# Editing a minibinder against a Desulfobacteraceae toxin

The target was a toxin from unclassified Desulfobacteraceae.

Target sequence: MDETYSDDFIKSLKKFSSIKKRIRNKIDQLTQNPLMGEPSRYDLRGLYSVQVASHFIIIHVYCRICRKKGDDRILCCHDCDVIPDETMRFFDVGSHDVGLQEIDKLKANL

Starting minibinder sequence: HQQQQPLTEEDKKEFKKILRELIEILKELEKQQNSPQVKEALFEAKHLYKKLKKNPNMDLATVRRAVSRLQRAAAHAEKNYERWQSAFGSSQ

Predicted starting complex, target first:
Amino acid sequence: MDETYSDDFIKSLKKFSSIKKRIRNKIDQLTQNPLMGEPSRYDLRGLYSVQVASHFIIIHVYCRICRKKGDDRILCCHDCDVIPDETMRFFDVGSHDVGLQEIDKLKANL
Amino acid sequence: HQQQQPLTEEDKKEFKKILRELIEILKELEKQQNSPQVKEALFEAKHLYKKLKKNPNMDLATVRRAVSRLQRAAAHAEKNYERWQSAFGSSQ
């Protein structure tokens, strides 16, 4: 399975360097069990989340399921047409208490 | 249903040059990382290169789209590797 990372994910990973090893371990779990994430609702529809530490989540998409559900037409991820189905895309990591303004930023940089 | 527009010999020469360059980029990326995406793109680039040598009736628009797709795939893989190194790679 391929793994891809947004610029925002890399920026957040550097910001939260104290949990970097936990994030790496969770990424490895996701690529071995790509359906383990919880579907997001409302403004984040089509995105998935998994808890990595107390109050922290990783926002991601499994491209095979995204395309199967037709969510790729909603998310319109960058370079979607050259990304294989067996790919996990990582968009952000941060506190699950994140405010609505960060949702707009996340959707703008998919 | 677009009307076929066959490749000229000049077109074939140009696309073969681009594909040789892409193949070298993708070979280097394959050495740097174990990526199914890179392996698939490398196979597709080599396959298209062989088809250009053997098939005189290839459609210009089809070849242009395939080469453009491979260029974007390679660029994405390069950027993604740089991001991975920035996040999880060793200090150099």
């Amino acid at each position: 399975m391929d793994e891809t990372y947004s610029d925002d994910f890399i920026k957040s990973l550097k910001k939260f360097s104290s949990i970097k090893k936990r994030i790496r371990n969770k990424i490895d779990q996701l690529t071995q069990n790509p359906l383990m994430g919880e579907p997001s609702r409302y403004d984040l529809r089509g995105l998935y989340s998994v808890q990595v530490a107390s109050h922290f989540i990783i926002i991601h998409v499994y491209c095979r399921i995204c395309r199967k559900k037709g969510d790729d037409r909603i998310l319109c991820c960058h370079d979607c047409d050259v990304i294989p189905d067996e790919t996990m895309r990582f968009f952000d990591v941060g506190s699950h208490d994140v405010g609505l303004q960060e949702i707009d930023k996340l959707k703008a940089n998919l | 249903h677009q009307q076929q527009q066959p490749l000229t010999e000049e077109d074939k020469k140009e696309f073969k040059k681009i594909l040789r360059e892409l193949i070298e980029i993708l070979k280097e990326l394959e050495k740097q990382q174990n990526s199914p995406q890179v392996k698939e793109a490398l196979f597709e680039a080599k396959h298209l290169y062989k088809k250009l040598k053997k098939n005189p009736n290839m459609d210009l628009a089809t070849v242009r789209r395939a080469v453009s797709r491979l260029q974007r795939a390679a660029a994405h893989a390069e950027k993604n590797y740089e991001r991975w190194q920035s996040a999880f790679g060793s200090s150099q």

All structures and binding effects described here were computed, and none was measured.

## Tyrosine in place of His76

With tyrosine in place of the binder's His76, predicted affinity decreased. The histidine, on helix 3, had rested against target Thr4, Asp79 and Ile83. The mutant could not be placed reliably on the target, so the cause remained uncertain, and the starting design stayed as the baseline.

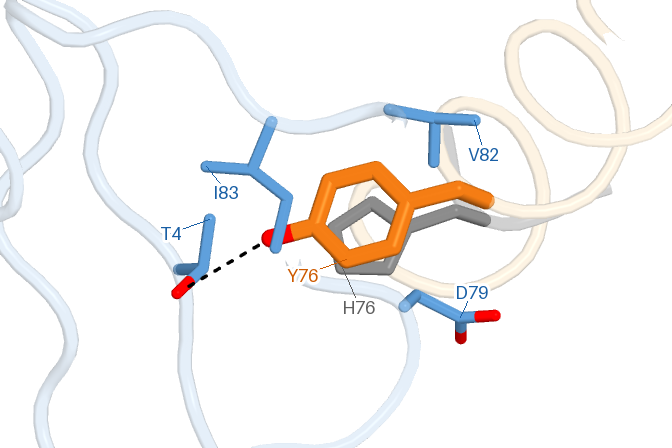
Tyrosine (orange) in place of binder His76 (gray), with target Thr4, Asp79, Val82 and Ile83 in blue. Here and below, any dashes link polar atoms that lie close in one sampled model; the description keeps to bonds found in a majority of the models.

## Methionine in place of Arg69

Methionine in place of Arg69, on binder helix 3, greatly reduced predicted binding. The arginine had only grazed target Asp81 and Val82, yet without it no dependable complex emerged. Its positive charge near the aspartate may have mattered more than those light contacts suggested.

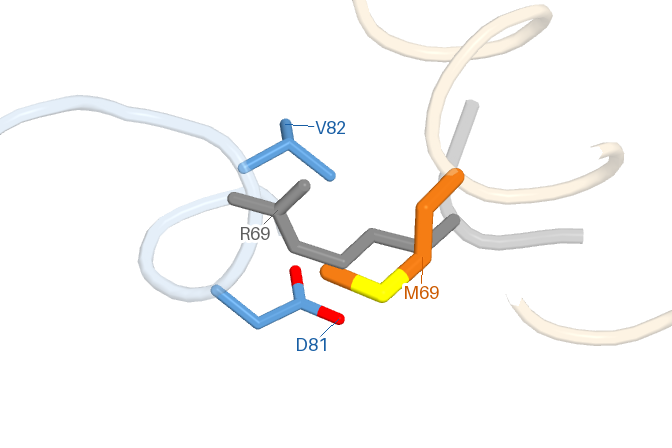
Methionine in place of Arg69, beside target Asp81 and Val82.

## Glycine in place of Asn80, tyrosine in place of Phe88

This mutant carried glycine in place of Asn80 and tyrosine in place of Phe88, and the predicted effect was strongly negative. From binder helix 3, Asn80 had hydrogen-bonded to the backbone of target Glu3 and Tyr5, while Phe88 lay against target Leu13, Lys20, Arg24 and Ile27. Glycine removes the side-chain amide and tyrosine adds a polar hydroxyl, but the mutant's placement was uncertain and neither edit could be singled out.

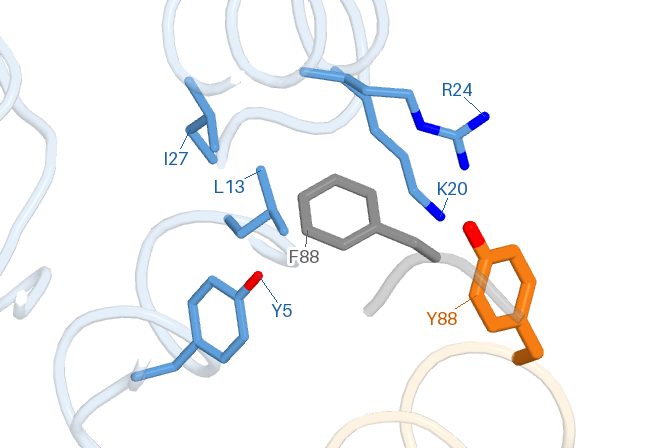
Tyrosine in place of Phe88, overlaid on the earlier design's pose, with target Tyr5, Leu13, Lys20, Arg24 and Ile27.

## Histidine in place of Arg83

Predicted binding was reduced by histidine in place of Arg83, on binder helix 3. The arginine had formed a salt bridge with target Asp7, hydrogen-bonded to the Tyr5 backbone and touched Ile10. No trustworthy pose was found, but a shorter, mostly neutral histidine probably could not do the same work.

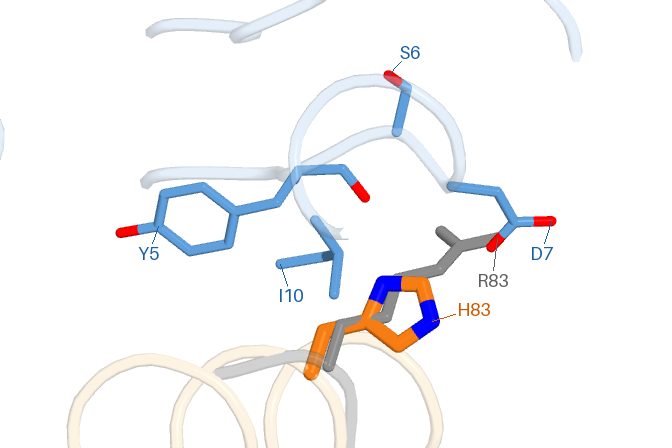
Histidine in place of Arg83, near target Tyr5, Ser6, Asp7 and Ile10.

## Isoleucine in place of Arg69, asparagine in place of Lys79

When binder helix 3 took isoleucine in place of Arg69 and asparagine in place of Lys79, predicted affinity decreased sharply. The original residues had lightly touched target Asp81 and Asp7, respectively, so both edits removed positive charge near a carboxylate. The binding mode was unresolved, though the methionine mutant suggested that losing Arg69 could have been enough.

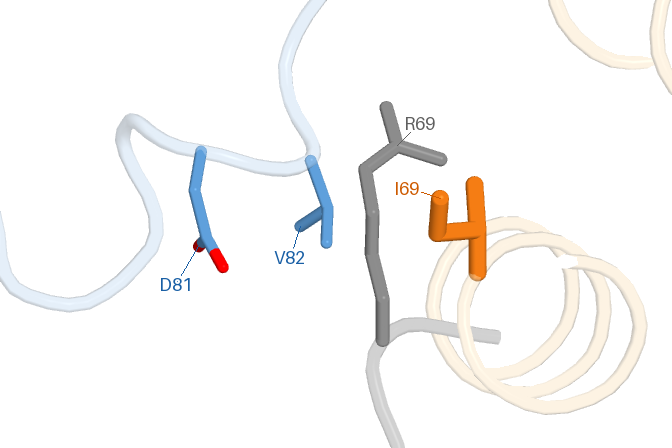
Isoleucine in place of Arg69, beside target Asp81 and Val82.

## Glutamate in place of Lys51, tryptophan in place of Phe88

With glutamate in place of the binder's Lys51 and tryptophan in place of Phe88, predicted affinity increased. Trp88 kept the packing against target Leu13, Lys20, Arg24 and Ile27 and added a hydrogen bond to Tyr5. An indole offers an NH donor and a broad face suited to aliphatic groups, including the stems of lysine and arginine. Elsewhere, binder Arg69 gained a hydrogen bond to the target's Asp81 backbone, and binder Ala73 met target Val82.

Position 51, on helix 2, had no lasting target contact in either form. Tryptophan was thus the likelier contributor, although it was never tested alone. Both edits entered the baseline.

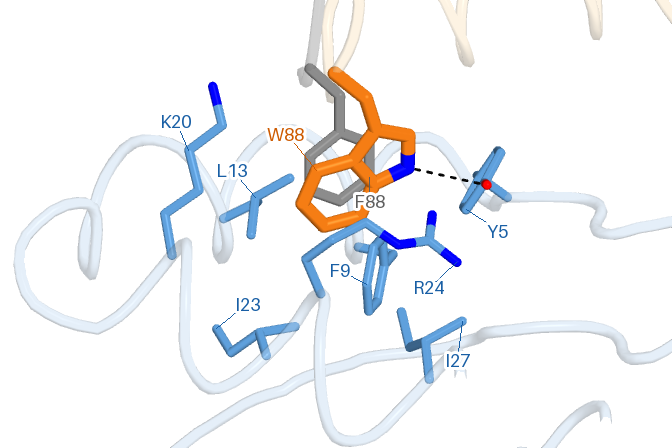
Tryptophan in place of Phe88, among target Tyr5, Phe9, Leu13, Lys20, Ile23, Arg24 and Ile27.

## Glutamate in place of Ser86

Glutamate in place of Ser86, on binder helix 3, left predicted binding essentially unchanged. Serine had skimmed target Ile10 and Lys14, whereas glutamate packed against both and formed a salt bridge with the lysine. Losses may have offset this gain: binder Asn80 gave up its bond to the target's Tyr5 backbone, and binder Arg83 left target Ile10. The edit was not kept.

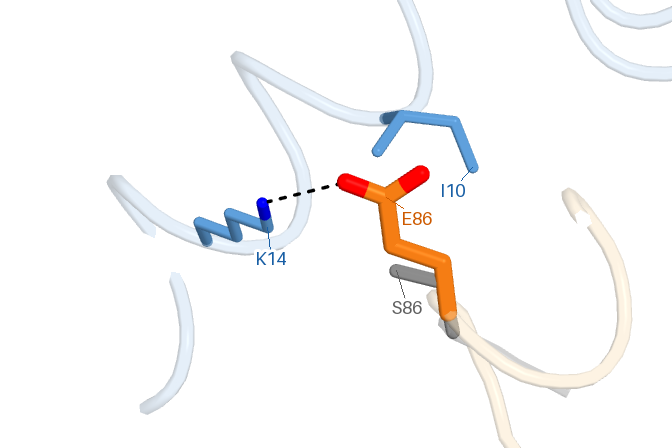
Glutamate in place of Ser86, beside target Ile10 and Lys14.

## Histidine in place of Asn80

The predicted effect of histidine in place of the binder's Asn80 was strongly negative. Asparagine had lain against target Thr4 while bonding to the backbone of Glu3 and Tyr5. The mutant gave no reliable complex, plausibly because a bulkier ring could not reproduce the small amide's hydrogen-bond geometry.

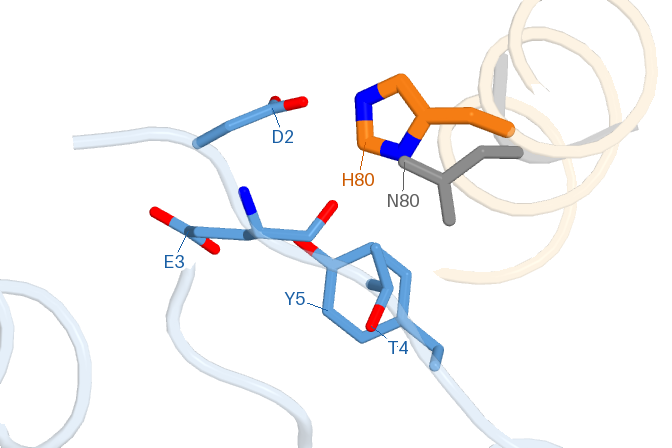
Histidine in place of Asn80, near target Asp2, Glu3, Thr4 and Tyr5.

## Asparagine in place of Arg72, glutamate in place of Ser86

Combining asparagine in place of Arg72 with glutamate in place of Ser86, both on binder helix 3, reduced predicted binding. Arg72's salt bridge to target Asp81 disappeared, and its packing against Val82 faded. Glu86 again paired with target Lys14. Since that edit had been neutral alone, the loss of arginine was the probable cause.

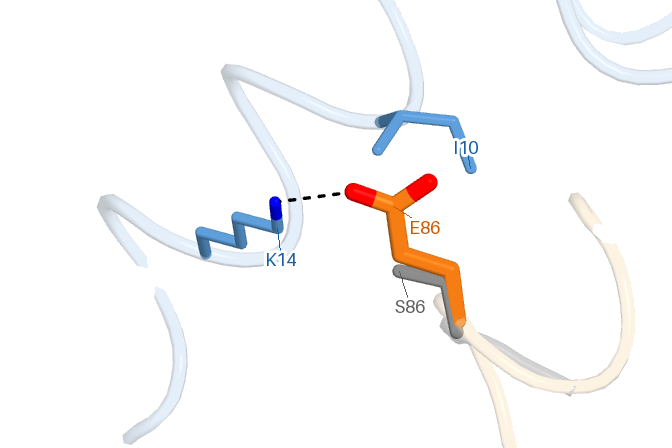
Glutamate in place of Ser86 in the double mutant, with target Ile10 and Lys14.

## Valine in place of Ala73

Predicted affinity decreased with valine in place of Ala73, on binder helix 3. Both residues packed against target Val82. Binder Gln37 gained a hydrogen bond to that valine's backbone, while binder Asn80 lost its bond to target Tyr5. This exchange did not clearly explain the result, although a branched side chain may have suited the helix less well.

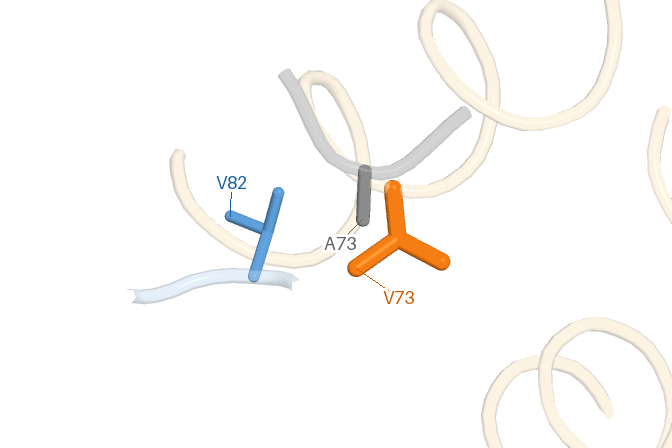
Valine in place of Ala73, beside target Val82.

## Methionine in place of Glu40

With methionine in place of Glu40, on binder helix 2, predicted binding was about the same. Glutamate had only brushed target Pro84, and methionine found no persistent partner, so little was lost or gained. The baseline kept Glu40.

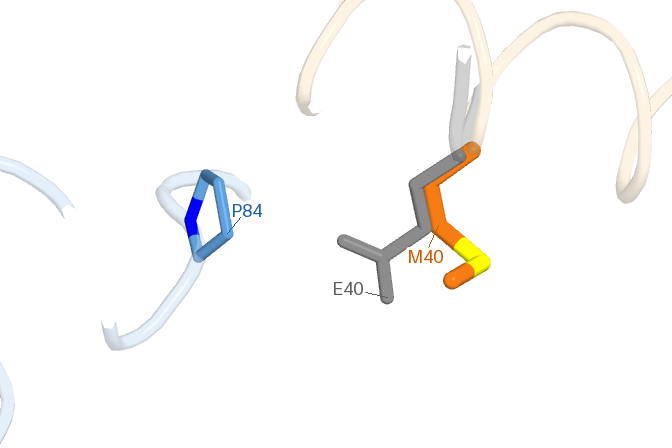
Methionine in place of Glu40, near target Pro84.

## Glutamine in place of Pro36

Glutamine in place of Pro36, on binder helix 2, improved predicted binding. Proline had simply rested against target Asp2. Glutamine hydrogen-bonded to that aspartate through its own backbone and also packed against target Pro84. Proline lacks a backbone NH, so supplying this donor probably helped. The edit joined the baseline.

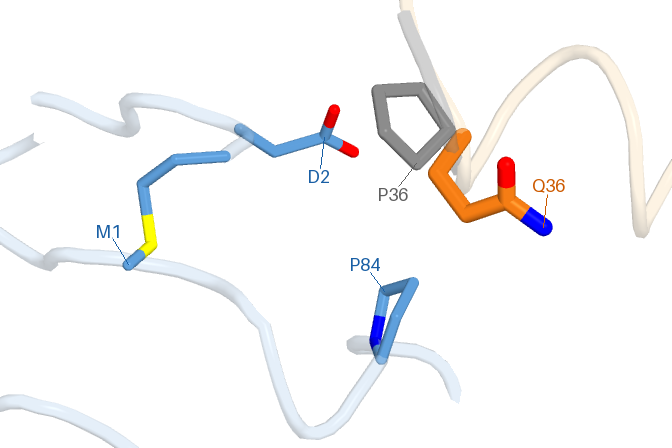
Glutamine in place of Pro36, with target Met1, Asp2 and Pro84.

## Serine in place of Lys79, glycine in place of Ala87

Serine in place of Lys79, together with glycine in place of Ala87, had a large negative predicted effect. The binder's lysine had grazed target Asp7, and its alanine's backbone had hydrogen-bonded to target Lys20. The mutant could not be positioned with confidence. Glycine retains the backbone groups, so a loosened helix 3 or the lost charge offered possible explanations.

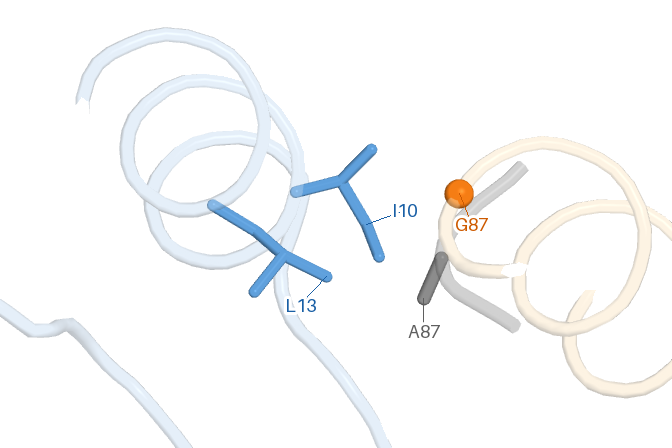
Glycine in place of Ala87, near target Ile10 and Leu13.

## Lysine in place of Asp59

The predicted effect of lysine in place of Asp59 was roughly neutral. Neither residue made sustained contact with the target from this binder loop, which probably explained why reversing the charge mattered so little. The edit was not carried forward.

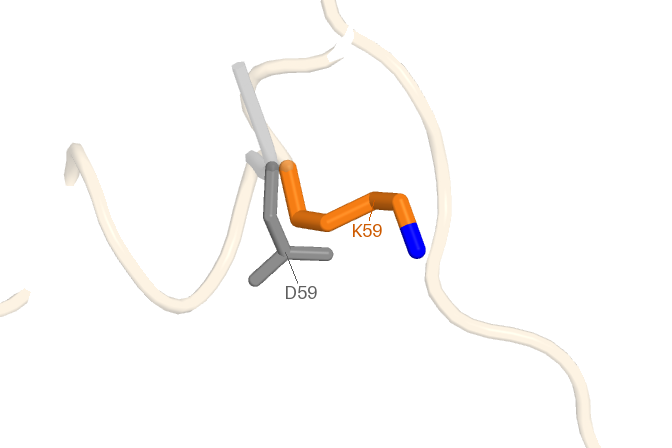
Lysine in place of Asp59, with no target residue close enough to be drawn.

## Aspartate in place of Arg72, isoleucine in place of Arg83

For the mutant with aspartate in place of Arg72 and isoleucine in place of Arg83, predicted affinity decreased. The salt bridges to target Asp81 and Asp7 both vanished. Ile83 still packed against target Tyr5 and Ile10, but its hydrocarbon side chain could not bond to the Tyr5 backbone. Poorer charge matching was a likely cause, though each edit's share was unknown.

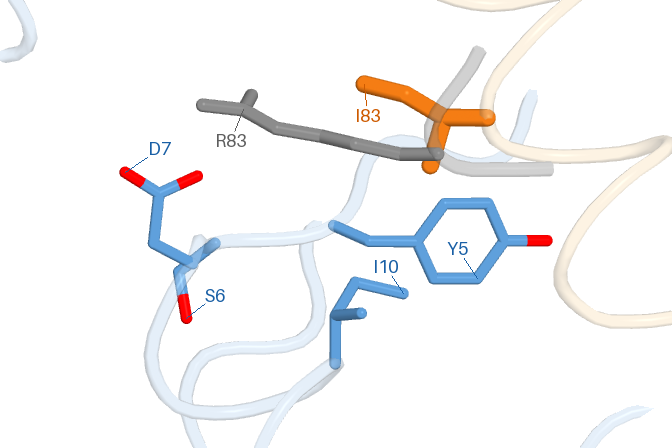
Isoleucine in place of Arg83, near target Tyr5, Ser6, Asp7 and Ile10.

## Asparagine in place of Gln36, tyrosine in place of Arg72

With asparagine in place of the binder's Gln36 and tyrosine in place of Arg72, predicted binding was reduced. Asn36 preserved the backbone bond to target Asp2 and the contact with Pro84. Tyr72 lay against target Asp79 and Val82 but gave up the salt bridge to Asp81. That loss seemed the likelier cause, although the edits were not separated.

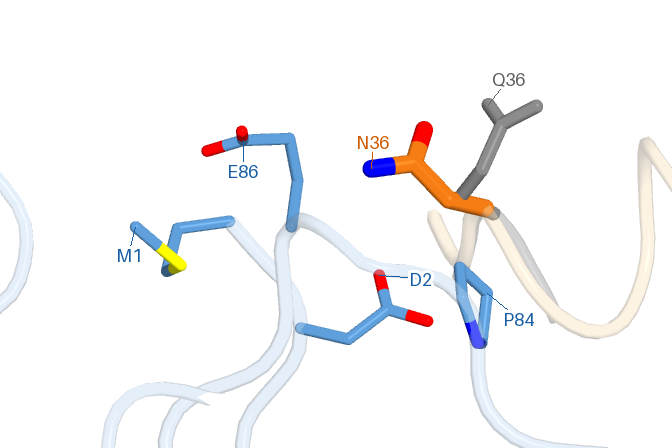
Asparagine in place of Gln36, with target Met1, Asp2, Pro84 and Glu86.

## Asparagine in place of Arg69, tyrosine in place of His76

Asparagine in place of Arg69, paired with tyrosine in place of His76, greatly reduced predicted binding. Binder position 69 lost its hydrogen bond to the target's Asp81 backbone, and binder Ala73 parted from target Val82. Tyr76 kept histidine's packing partners and added a hydrogen bond to target Thr4, so its contacts did not explain its earlier cost. Both positions had fared poorly when edited alone, and both may have contributed here.

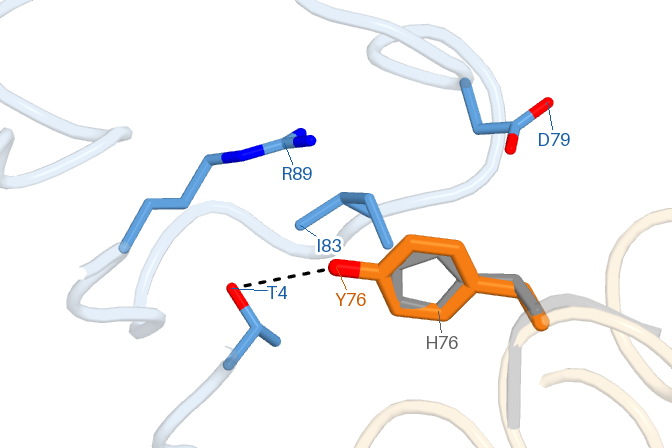
Tyrosine in place of His76, among target Thr4, Asp79, Ile83 and Arg89.

## Leucine in place of Trp84, glycine in place of Trp88

When binder helix 3 carried leucine in place of Trp84 and glycine in place of Trp88, predicted affinity decreased steeply. Leu84 maintained the packing against target Tyr5. Gly88, however, lost the hydrogen bond to Tyr5 and the packing against target Leu13, Lys20, Arg24 and Ile27. Uncovering that patch probably accounted for most of the decline.

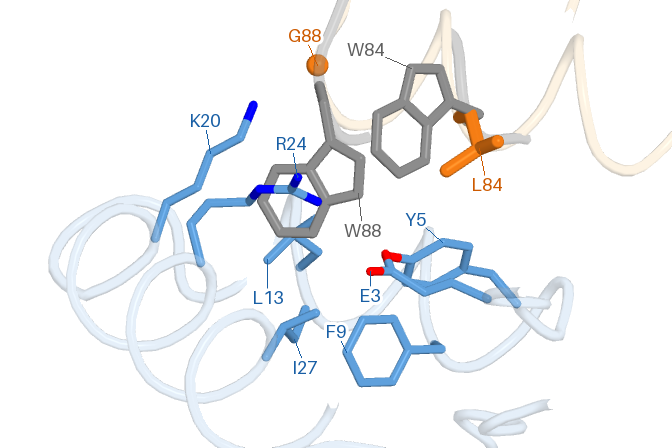
Glycine in place of Trp88 and leucine in place of Trp84, with target Glu3, Tyr5, Leu13, Lys20, Arg24 and Ile27.

## Leucine in place of Gln37, arginine in place of Trp84

Leucine in place of Gln37, together with arginine in place of Trp84, had a positive predicted effect. On binder helix 2, Leu37 kept the backbone bond to target Asp2 and extended the packing from Pro84 to Val82 and Ile83, a nonpolar stretch suited to leucine. Arg84 stayed against target Tyr5 and added a salt bridge to Glu3, despite approaching the like charge of target Arg24. Binder His76 exchanged its packing against target Thr4 and Asp79 for a hydrogen bond to Asp79. Either edit could have supplied the gain, and both were kept.

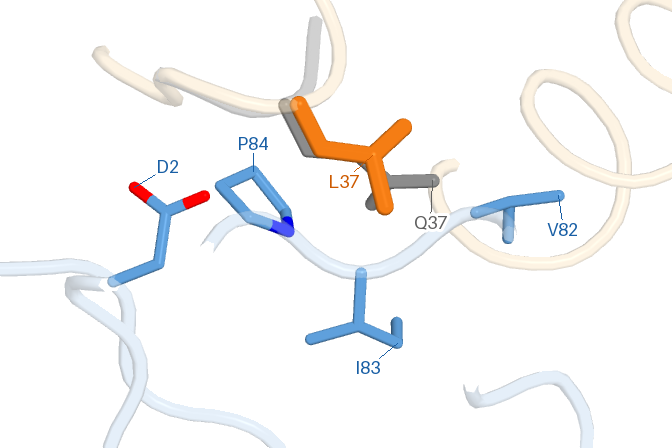
Leucine in place of Gln37, with target Asp2, Val82, Ile83 and Pro84.

## The resulting design

The last mutant was the best overall, carrying Gln36, Leu37, Glu51, Arg84 and Trp88. Its predicted binding was greatly improved over the start, and its interface was modelled with confidence.

Final sequence: HQQQQPLTEEDKKEFKKILRELIEILKELEKQQNSQLVKEALFEAKHLYKELKKNPNMDLATVRRAVSRLQRAAAHAEKNYERRQSAWGSSQ

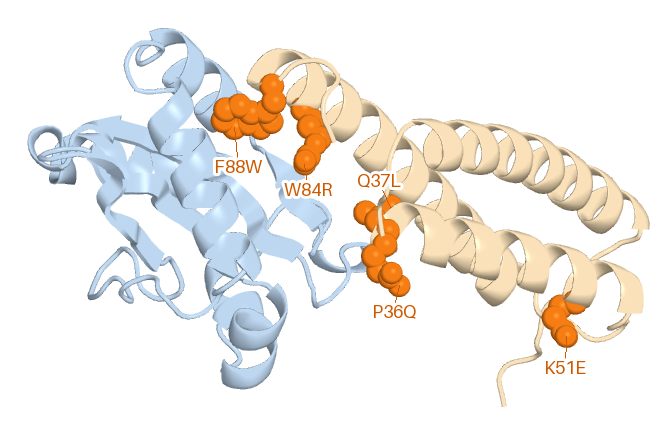
The whole final complex, with the target pale blue, the binder pale orange and the side chains that differ from the start as orange spheres.

## What the predictions favored

Binder helix 3 carried most of the interface. The predictions favored a large aromatic residue at position 88, with tryptophan covering the target patch around Leu13 and Ile27 and bonding to Tyr5. Along the target's N-terminal segment, they favored the small amide of Asn80 for backbone bonding and Arg83 for reaching Asp7, while Arg84 was accommodated beside Glu3. Opposite target Asp79, Asp81 and Val82, they preferred arginines at binder positions 69 and 72, a small alanine at 73 and histidine at 76. On helix 2, the favored design offered backbone NH groups at 36 and 37 to target Asp2, and a nonpolar side chain at 37 to Val82 through Pro84.

The predictions argued against removing the arginines at 69, 72 or 83, enlarging residues 73, 76 or 80, or putting glycine in helix 3, although glycine was only tried alongside other edits. Changes at peripheral positions 40 and 59 brought no predicted gain, nor did a new salt bridge from position 86 that came with lost contacts nearby.